# Editing an antibody against the immunity protein Imm1

The target is Imm1 from Amycolatopsis mediterranei: MVALDIWYRQAGPDNTHPEGATTTVDTVDELNNFIDEVLDETEGYAVPPMIQVAVSGDYNAPVLDVGLGPEYGFIQCLSADGGWSLGDAKCTGHVTYDYMAHAREIPANAEIPLEQVRVAMEQFLTTGTKPKAISWQQPADA

The starting binder is an antibody Fv: VH: DVQLQESGPGLVKPSQSLSLTCSVTGYSITNGGGWNWIRQFPGNKLEWMGYIELFGYTNYNPSLKNRVSITRDTSKNQFFLKLNSVTAEDTARYYCTRTFMGKYYWGQGTLVTVSA VL: DIVMTQSQKFMSTSVGDRVSITCKASQNILNFLAWYQQKPGQSPKLLIYSASSRYTGVPDRFTGSGSGTDFTLTINNMKSEDLADYFCQQSSSSPWTFGAGTKLELK

Folding the sequences together gives this model.
């Protein structure tokens, strides 16, 4: 089990994560509490947030971009052999997530149920490696 | 706190390359987010030029037609702008900037004049 | 590219006034809109991000509103230190683009 450093939008008076600092989690309970806090803070937003997650102290481990919507999210593994999570392969087009007040468009077929995002993130916390609990798109861009 | 400072030649001749350095203190450029170059022309028009991200991925304004490159030296905590084949229309104040965790950081800017 | 239009290049105002500066995007940008303030000889300073969220330390007399294509920065109870250039900027689609600016001047 590793520790995860999480980068999240931290502007505004109601943000529970201090401006200018990463949040570090090293237990499954801390990880899930953090995800729940993000979902609570962003309830009702037109554009769901995304976060960036790294293995603390391990610069050779993959970095994940993670979308946290109320029903769906996504994972992108930022490595040479990385890629997008795979949801419904028949979906076309793009969906938008909010990264630090900047729009990020992701393939619509990369969205997976939020519960699968949680399971993948627990696996990332446990192993420090690209999660195998979800399906990944092939290395070709959409 | 994070501080950004631009440096480089204030005068560049046409057809040459403009090279600028952004020196970052108070934060490692290897920690998340994107590091940008923005310029402001005479008459106050602002133009985003591009950025470089954590793992060296870059994104450039296509209006610059591949004349632009942004690179970094993580050991010096610096990132760089190179703009090739400059003309008088590239005369501007050049800023390095960062958006990170809801904070917006801007350098003071450095004036670059392109003239013979 | 998304064109950001600030139709008012100059606005004359007085201390204590309510001032509204408009910005129109050439396509839907949801709430991915920022407002910057710039005084002579200074770098731009962020006022509003995500259309209506005030940046840290920005007085509550500055209010951002709108979504989609039509956005407004409102200054209630205008003060002399608010005399500046104001720019909108979209962050919905690369390249990120700015409006041409609106300059506030005293009457």
């Amino acid at each position: 089990m590793v520790a995860l450093d999480i980068w999240y939008r931290q502007a505004g008076p109601d943000n529970t994560h201090p401006e200018g600092a990463t949040t570090t989690v090293d237990t499954v309970d801390e990880l899930n509490n953090f995800i729940d806090e993000v979902l609570d803070e962003t309830e009702g937003y037109a554009v769901p947030p995304m976060i960036q997650v790294a293995v603390s102290g391990d610069y050779n481990a993959p970095v994940l971009d993670v979308g946290l919507g109320p029903e769906y999210g996504f994972i992108q593994c930022l490595s040479a052999d990385g890629g997008w999570s795979l949801g419904d392969a028949k979906c076309t087009g793009h969906v938008t997530y909010d990264y630090m007040a900047h729009a990020r468009e992701i393939p619509a077929n990369a969205e997976i149920p939020l519960e699968q995002v949680r399971v993948a993130m627990e696996q990332f916390l446990t192993t420090g490696t690209k999660p195998k609990a979800i399906s990944w798109q092939q290395p070709a861009d959409a | 706190d994070v501080q950004l400072q631009e440096s480089g030649p204030g005068l560049v001749k046409p057809s040459q390359s403009l090279s600028l350095t952004c020196s970052v203190t108070g934060y490692s450029i290897t920690n998340g987010g994107g590091w940008n170059w923005i310029r402001q022309f005479p008459g106050n028009k602002l133009e985003w030029m591009g950025y470089i991200e954590l793992f060296g991925y870059t994104n450039y304004n296509p209006s610059l037609k591949n004349r632009v490159s942004i690179t970094r030296d993580t050991s010096k905590n610096q990132f760089f702008l190179k703009l090739n084949s400059v003309t008088a229309e590239d005369t501007a104040r050049y800023y390095c900037t960062r958006t990170f965790m809801g904070k917006y950081y801007w350098g003071q800017g450095t004036l670059v004049t392109v003239s013979a | 590219d998304i064109v950001m239009t600030q139709s008012q290049k100059f606005m004359s105002t007085s201390v204590g006034d309510r001032v509204s500066i408009t910005c129109k995007a050439s396509q839907n940008i949801l709430n991915f809109l920022a407002w910057y303030q710039q005084k002579p000889g200074q770098s731009p300073k962020l006022l509003i991000y995500s259309a209506s969220s005030r940046y840290t330390g920005v007085p509550d007399r500055f209010t951002g509103s709108g979504s989609g294509t039509d956005f407004t920065l409102t200054i209630n109870n205008m003060k002399s230190e608010d005399l500046a250039d104001y720019f909108c900027q979209q962050s919905s689609s690369s390249p990120w683009t700015f409006g041409a600016g609106t300059k506030l001047e005293l009457k």

The site combines strands and loops, mainly within target residues Trp7 to Gly20 and Asp98 to Arg104. Numbering runs sequentially along each chain, without an antibody scheme. All structures and binding outcomes here are computed predictions, not measurements. Each mutant is made from the working design, the best so far.

## Light-chain Gly30 and Arg49

Q: Light-chain Leu30 grazes target Val47, and framework Tyr49 rests on target Ala11 and Ala101. Should glycine in place of Leu30, with arginine in place of Tyr49, be avoided?

A: Yes, predicted binding drops, and no reliable pose emerges. The alanines may suit an aromatic ring better than a charge, though glycine could also loosen its loop.

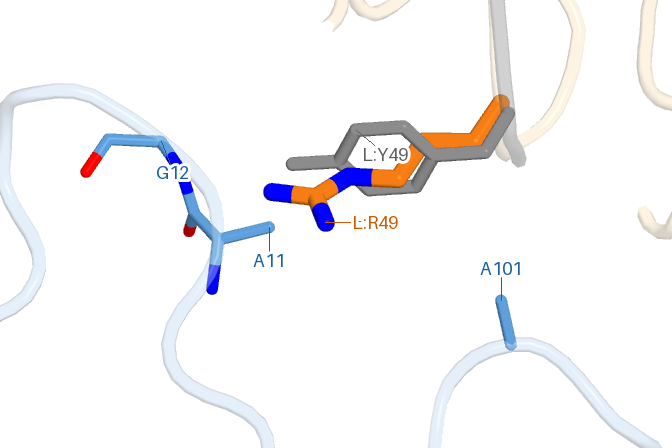
Arginine (orange) in place of light-chain Tyr49 (gray), overlaid on the earlier pose, with target Ala11, Gly12 and Ala101 (blue). Dashes in these pictures mark polar contacts in a single prediction; some don't hold up in repeat predictions, and the text doesn't count them.

## Heavy-chain Lys100 and light-chain Tyr32

Q: Heavy-chain Phe100 has no stable contact, while light-chain Phe32 nestles among target Val47, Asp98 and Ala101 to Ala103. Is binding better or worse with lysine in place of Phe100 and tyrosine in place of Phe32?

A: Worse, by prediction, and the pose is uncertain. Tyrosine's hydroxyl may fit poorly in that patch.

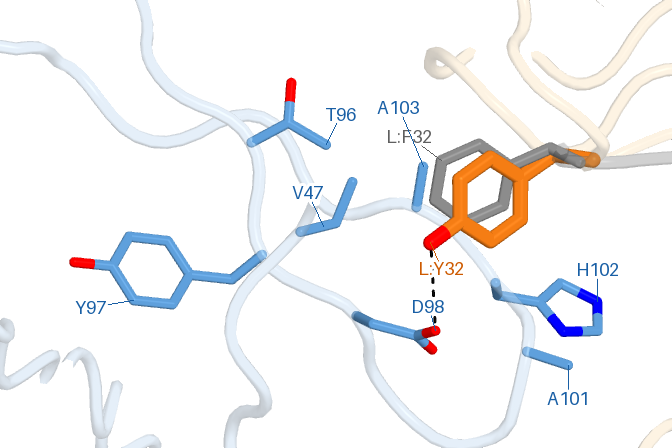
Tyrosine in place of light-chain Phe32, with target Val47, Asp98 and His102.

## Heavy-chain Val31 and light-chain Thr96

Q: Heavy-chain Asn31 lacks a steady partner, and light-chain Trp96 leans on target His102. Does valine in place of Asn31, with threonine in place of Trp96, reduce affinity?

A: Yes, predicted affinity falls. New contacts are unresolved, but threonine probably cannot replace tryptophan's broad ring.

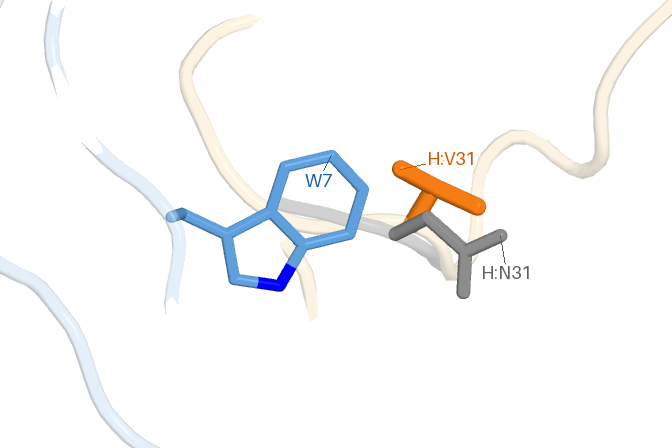
Valine in place of heavy-chain Asn31, overlaid on the earlier pose, with target Trp7.

## Heavy-chain His104 and light-chain Glu91

Q: Heavy-chain Tyr104 and light-chain Ser91 touch target His102, and Ser91 hydrogen-bonds to the target backbone at Ala101 and Ala103. Does histidine in place of Tyr104, with glutamate in place of Ser91, compromise binding?

A: Yes, modelled binding suffers, with no dependable pose. Burying a negative charge beside backbone carbonyls could be costly.

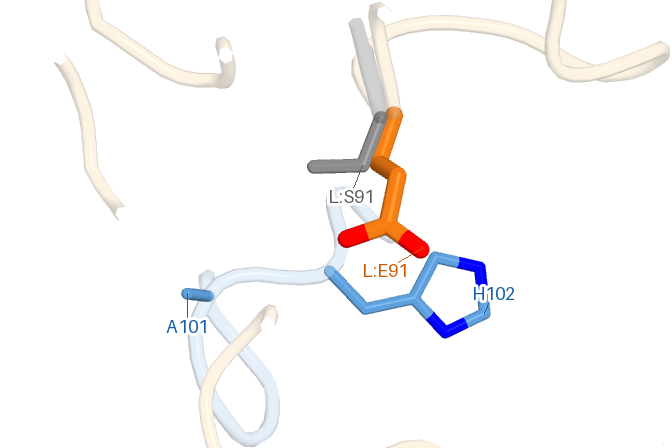
Glutamate in place of light-chain Ser91, with target Ala101 and His102.

## Heavy-chain Val33 and light-chain Asn32

Q: Heavy-chain Gly33 makes no lasting contact, whereas light-chain Phe32 covers the target's Val47 patch. Should valine in place of Gly33, with asparagine in place of Phe32, be avoided?

A: Yes, expected binding declines, and the placement is unclear. Small, polar asparagine likely gives up hydrophobic packing.

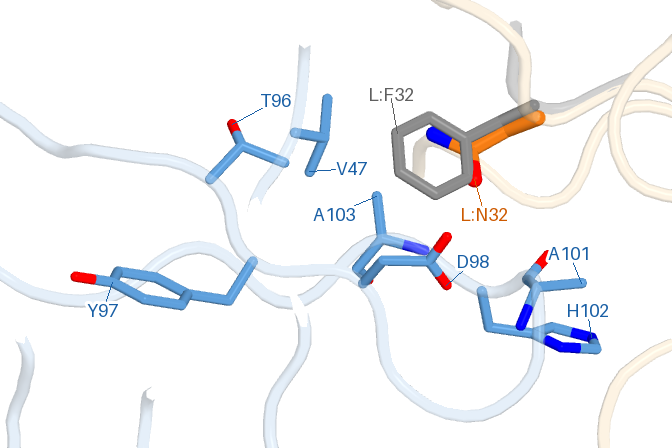
Asparagine in place of light-chain Phe32, overlaid on the earlier pose, with target Val47 and His102.

## Heavy-chain Ser104 and light-chain Val30

Q: Heavy-chain Tyr104 meets target His102, and light-chain Leu30 brushes target Val47. Is binding better or worse with serine in place of Tyr104 and valine in place of Leu30?

A: Worse, the model predicts. Both side chains shrink, but without a trustworthy pose the cause stays open.

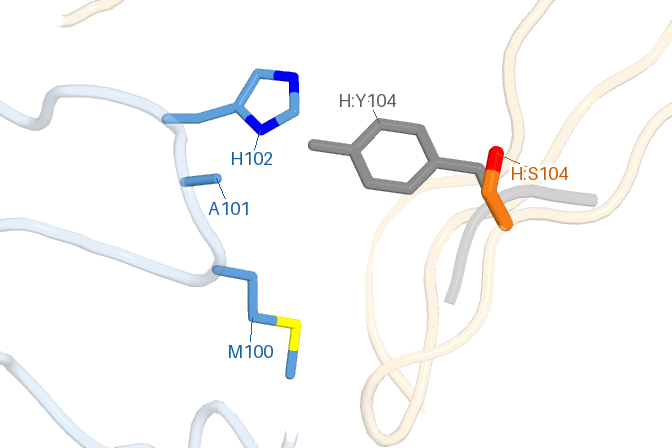
Serine in place of heavy-chain Tyr104, overlaid on the earlier pose, with target Met100 to His102.

## Light-chain Tyr32 and Val92

Q: Light-chain Ser92 skims target Ala103, part of the patch under light-chain Phe32. Does tyrosine in place of Phe32, with valine in place of Ser92, reduce affinity?

A: Yes, computed affinity falls, with no settled pose. A second loss involving this tyrosine casts suspicion on its hydroxyl, though neither mutant isolates it.

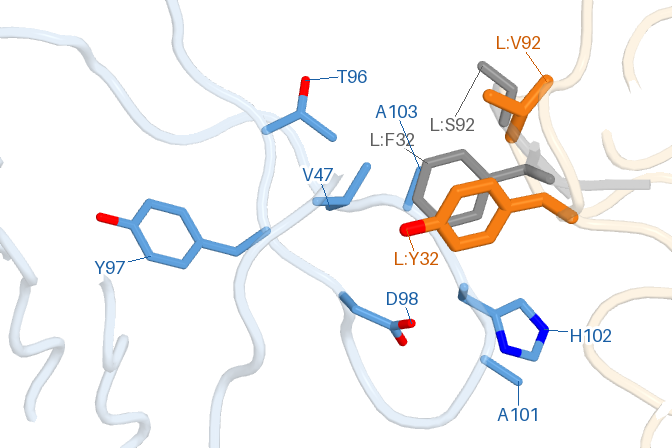
Tyrosine and valine in place of light-chain Phe32 and Ser92, with target Val47 and Ala103.

## Heavy-chain Trp31 and light-chain His96

Q: Heavy-chain Asn31 holds nothing steadily, and light-chain Trp96 lies against target His102. Does tryptophan in place of Asn31, with histidine in place of Trp96, compromise binding?

A: Yes, predicted binding weakens. The pose is unreliable, but a smaller, more polar ring may cover His102 less well.

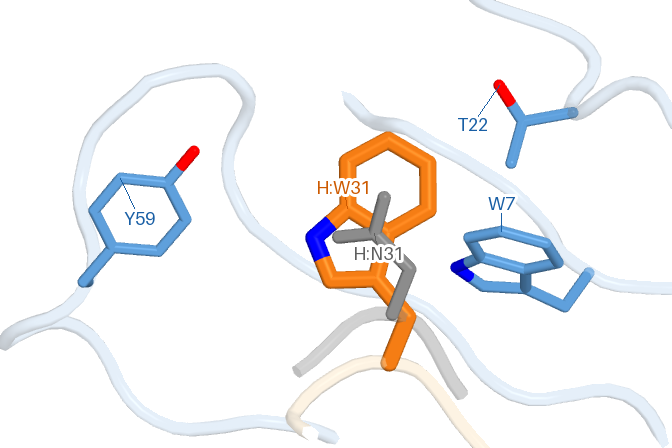
Tryptophan in place of heavy-chain Asn31, overlaid on the earlier pose, with target Trp7, Thr22 and Tyr59.

## Heavy-chain Leu31 and Val104

Q: Heavy-chain Asn31 has no regular partner, while heavy-chain Tyr104 contacts target His102. Should leucine in place of Asn31, with valine in place of Tyr104, be avoided?

A: Not necessarily; predicted binding is about equal, so the working design stays. The pose shifts, and Val104 loses His102. Leu31 lies against target Trp7 and forms a backbone hydrogen bond with it. Heavy-chain Leu54 reaches target Val63, and heavy-chain Met101 reaches target Tyr8 and Arg9. These gains may offset the loss.

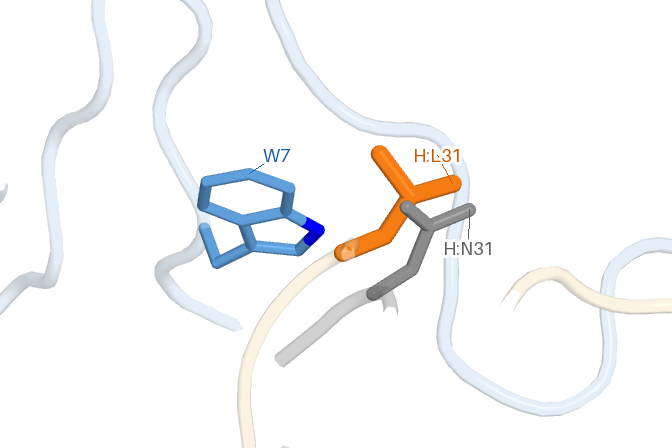
Leucine in place of heavy-chain Asn31, with target Trp7.

## Light-chain Asp49 and Thr92

Q: Light-chain Tyr49 covers target Ala11 and Ala101, and light-chain Ser92 just reaches target Ala103. Is binding better or worse with aspartate in place of Tyr49 and threonine in place of Ser92?

A: Worse, as computed, with no clear pose. Like arginine, aspartate may be a poor partner for nonpolar alanines.

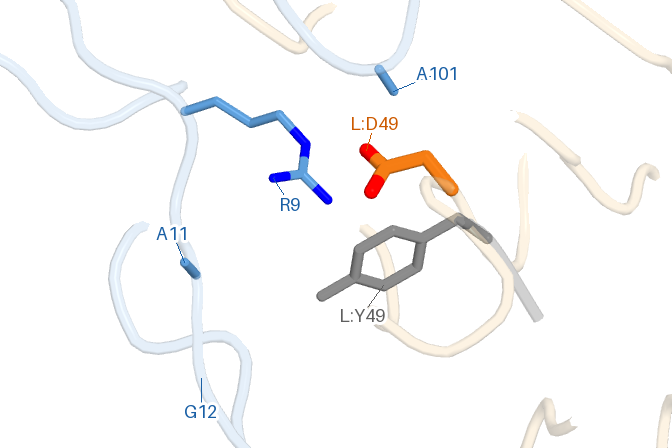
Aspartate in place of light-chain Tyr49, with target Arg9, Ala11 and Ala101.

## Heavy-chain Glu100 and light-chain Trp32

Q: Heavy-chain Phe100 lacks consistent contact, and light-chain Phe32 spans target Val47 and His102. Does glutamate in place of Phe100, with tryptophan in place of Phe32, reduce affinity?

A: Yes, expected affinity drops. Contacts are uncertain, but tryptophan may be too bulky here.

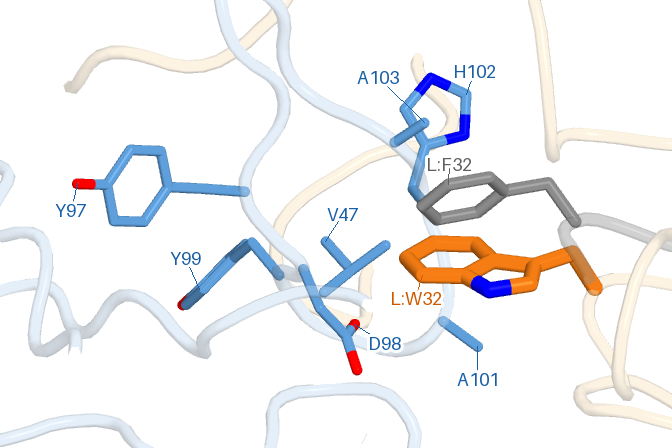
Tryptophan in place of light-chain Phe32, with target Val47, Asp98 and His102.

## Heavy-chain Arg102 and light-chain Asp91

Q: Heavy-chain Gly102 grazes target Gln10 and Glu19, while light-chain Ser91 holds target Ala101 to Ala103. Does arginine in place of Gly102, with aspartate in place of Ser91, compromise binding?

A: Yes, in the model, which finds no convincing pose. An acid at 91 again looks suspect, and arginine may crowd the target loop.

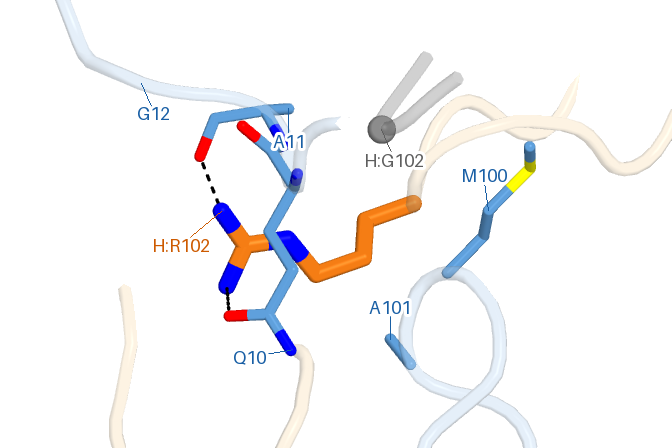
Arginine in place of heavy-chain Gly102, with target Gln10, Ala11 and Met100.

## Light-chain Leu32 and Pro92

Q: Light-chain Phe32 fills the patch around target Ala103, which light-chain Ser92 only brushes. Should leucine in place of Phe32, with proline in place of Ser92, be avoided?

A: Yes, predicted binding drops, and the pose is doubtful. Leucine lacks a flat ring, and proline could distort CDR-L3.

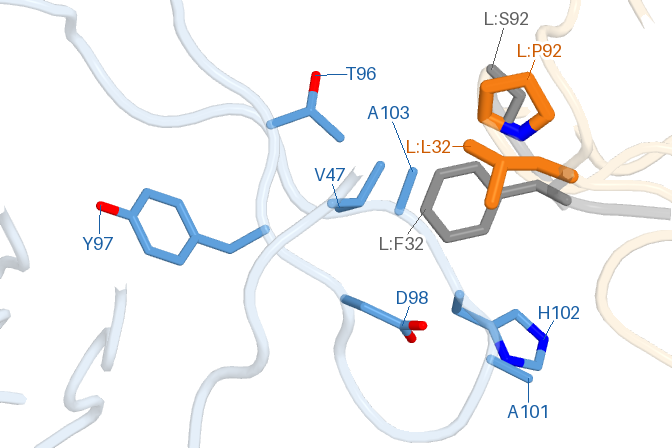
Leucine and proline in place of light-chain Phe32 and Ser92, overlaid on the earlier pose, with target Val47 and Ala103.

## Light-chain Tyr56 and Arg91

Q: Light-chain Thr56, in CDR-L2, skims target Glu19, and light-chain Ser91 engages target Ala101 to Ala103. Is binding better or worse with tyrosine in place of Thr56 and arginine in place of Ser91?

A: Better, by prediction, and both edits enter the working design. Tyr56 lies along target Asn15 to Pro18. Arg91 loses the hydrogen bond to Ala101 but presses against it and His102, keeping the backbone bond with Ala103. Heavy-chain Phe55 also gains target Ser79. The larger side chains plausibly cover more surface, though their contributions cannot be separated.

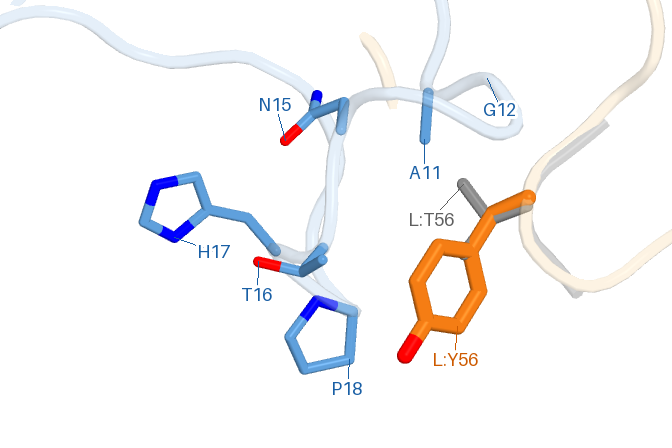
Tyrosine in place of light-chain Thr56, the old binder overlaid on the new pose, with target Asn15 to Pro18.

## Heavy-chain Pro31 and light-chain Ile50

Q: Heavy-chain Asn31 now grazes target Tyr59, and light-chain Ser50 lightly meets target Asp98 and Ala101. Does proline in place of Asn31, with isoleucine in place of Ser50, reduce affinity?

A: Yes, modelled affinity falls, without a reliable pose. Proline may strain CDR-H1, or greasy isoleucine may suit Asp98 poorly.

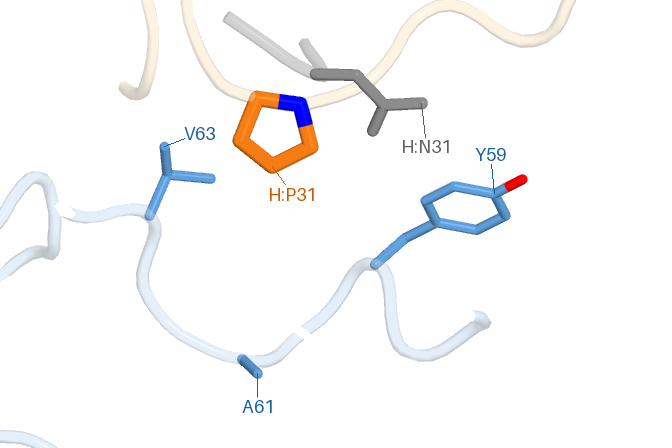
Proline in place of heavy-chain Asn31, with target Tyr59, Ala61 and Val63.

## Heavy-chain Ser102 and light-chain Arg50

Q: Heavy-chain Gly102, in CDR-H3, brushes target Gln10 and Met100, while light-chain Ser50 skims target Asp98 and Ala101. Does serine in place of Gly102, with arginine in place of Ser50, compromise binding?

A: No, it's a predicted improvement, and both edits carry forward. Ser102 fits against target Gln10, Ala11 and Gly20, hydrogen-bonding to the backbone of the last two. Arg50 meets target Tyr45 and Ala101 and forms a salt bridge with Asp98. Either set of polar contacts could help.

The pose also shifts. Heavy-chain Phe55 trades target Ser79 for Val63, heavy-chain Phe100 gains target His102, and light-chain Phe32 adds target Thr96. Heavy-chain Leu54 leaves target Leu78, and light-chain Tyr49 loses a hydrogen bond to target Gln10.

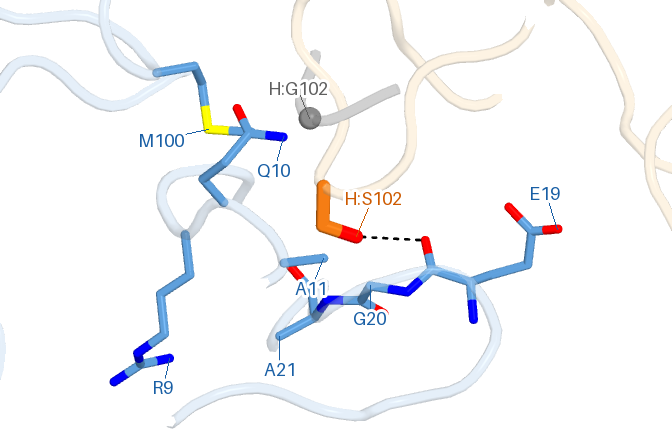
Serine in place of heavy-chain Gly102, with target Gln10, Ala11 and Gly20.

## Heavy-chain Phe27 and light-chain Ser50

Q: Heavy-chain Tyr27 just reaches target Trp7, and light-chain Arg50 engages target Tyr45, Asp98 and Ala101. Should phenylalanine in place of Tyr27, with serine in place of Arg50, be avoided?

A: No, the pair boosts predicted binding and is kept. Phe27 has no stable contact, and Ser50 only grazes Ala101, so their own contacts don't explain the gain. Light-chain Tyr49 regains its bond to the target's Gln10 backbone, while light-chain Tyr55 and Tyr56 pick up target Ala11 and Asn15, respectively. The heavy chain loses some packing against target Val63, Ala11 and Glu19. Perhaps the smaller serine lets CDR-L2 settle more closely, outweighing the lost salt bridge.

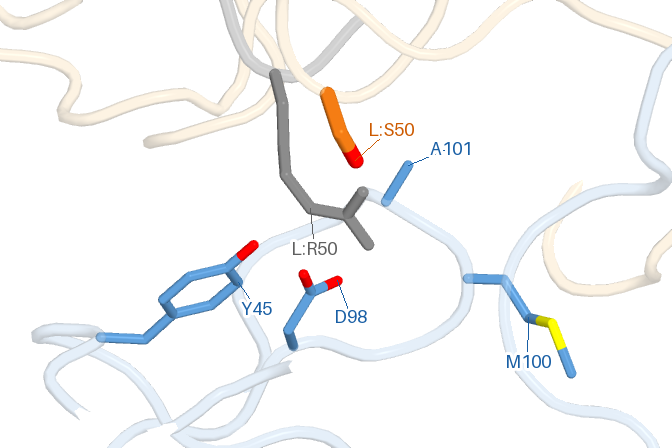
Serine in place of light-chain Arg50, with target Tyr45, Asp98 and Ala101.

## What Imm1 wants from a binder

The best design overall is: VH: DVQLQESGPGLVKPSQSLSLTCSVTGFSITNGGGWNWIRQFPGNKLEWMGYIELFGYTNYNPSLKNRVSITRDTSKNQFFLKLNSVTAEDTARYYCTRTFMSKYYWGQGTLVTVSA VL: DIVMTQSQKFMSTSVGDRVSITCKASQNILNFLAWYQQKPGQSPKLLIYSASSRYYGVPDRFTGSGSGTDFTLTINNMKSEDLADYFCQQRSSSPWTFGAGTKLELK

It carries heavy-chain Phe27 and Ser102 and light-chain Tyr56 and Arg91. Its predicted binding is far better than the starting design's, with moderate confidence in the modelled interface.

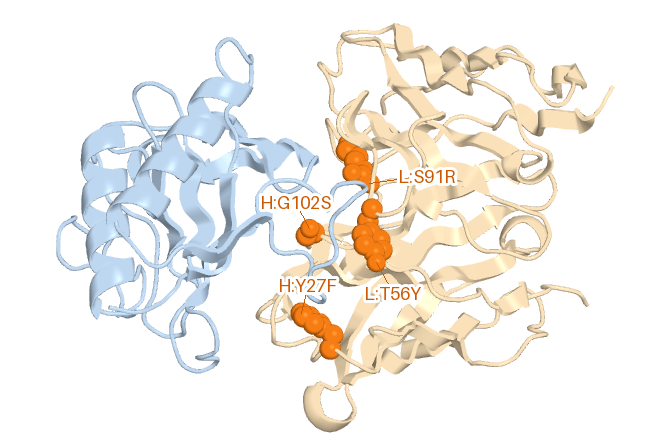
The final complex, with the target pale blue, the binder pale orange and the changed side chains as orange spheres.

Around target Ala101 to Ala103, the predictions favor aromatic cover from light-chain Phe32, Tyr49 and Trp96, joined by heavy-chain Phe100. Every mutant replacing one of these fares worse. Light-chain Arg91 suits the same stretch, pairing backbones with Ala103 and, in the final model, hydrogen-bonding to target Gln10.

Along the target loop from Gln10 to Gly20, they favor a small hydrogen-bonding residue at heavy-chain 102 and tyrosine at light-chain 56. They lean against charges at light-chain 49, acids at light-chain 91 and bulk at light-chain 50, even when it offers a salt bridge. Because all edits come in pairs, each single-position preference remains an inference.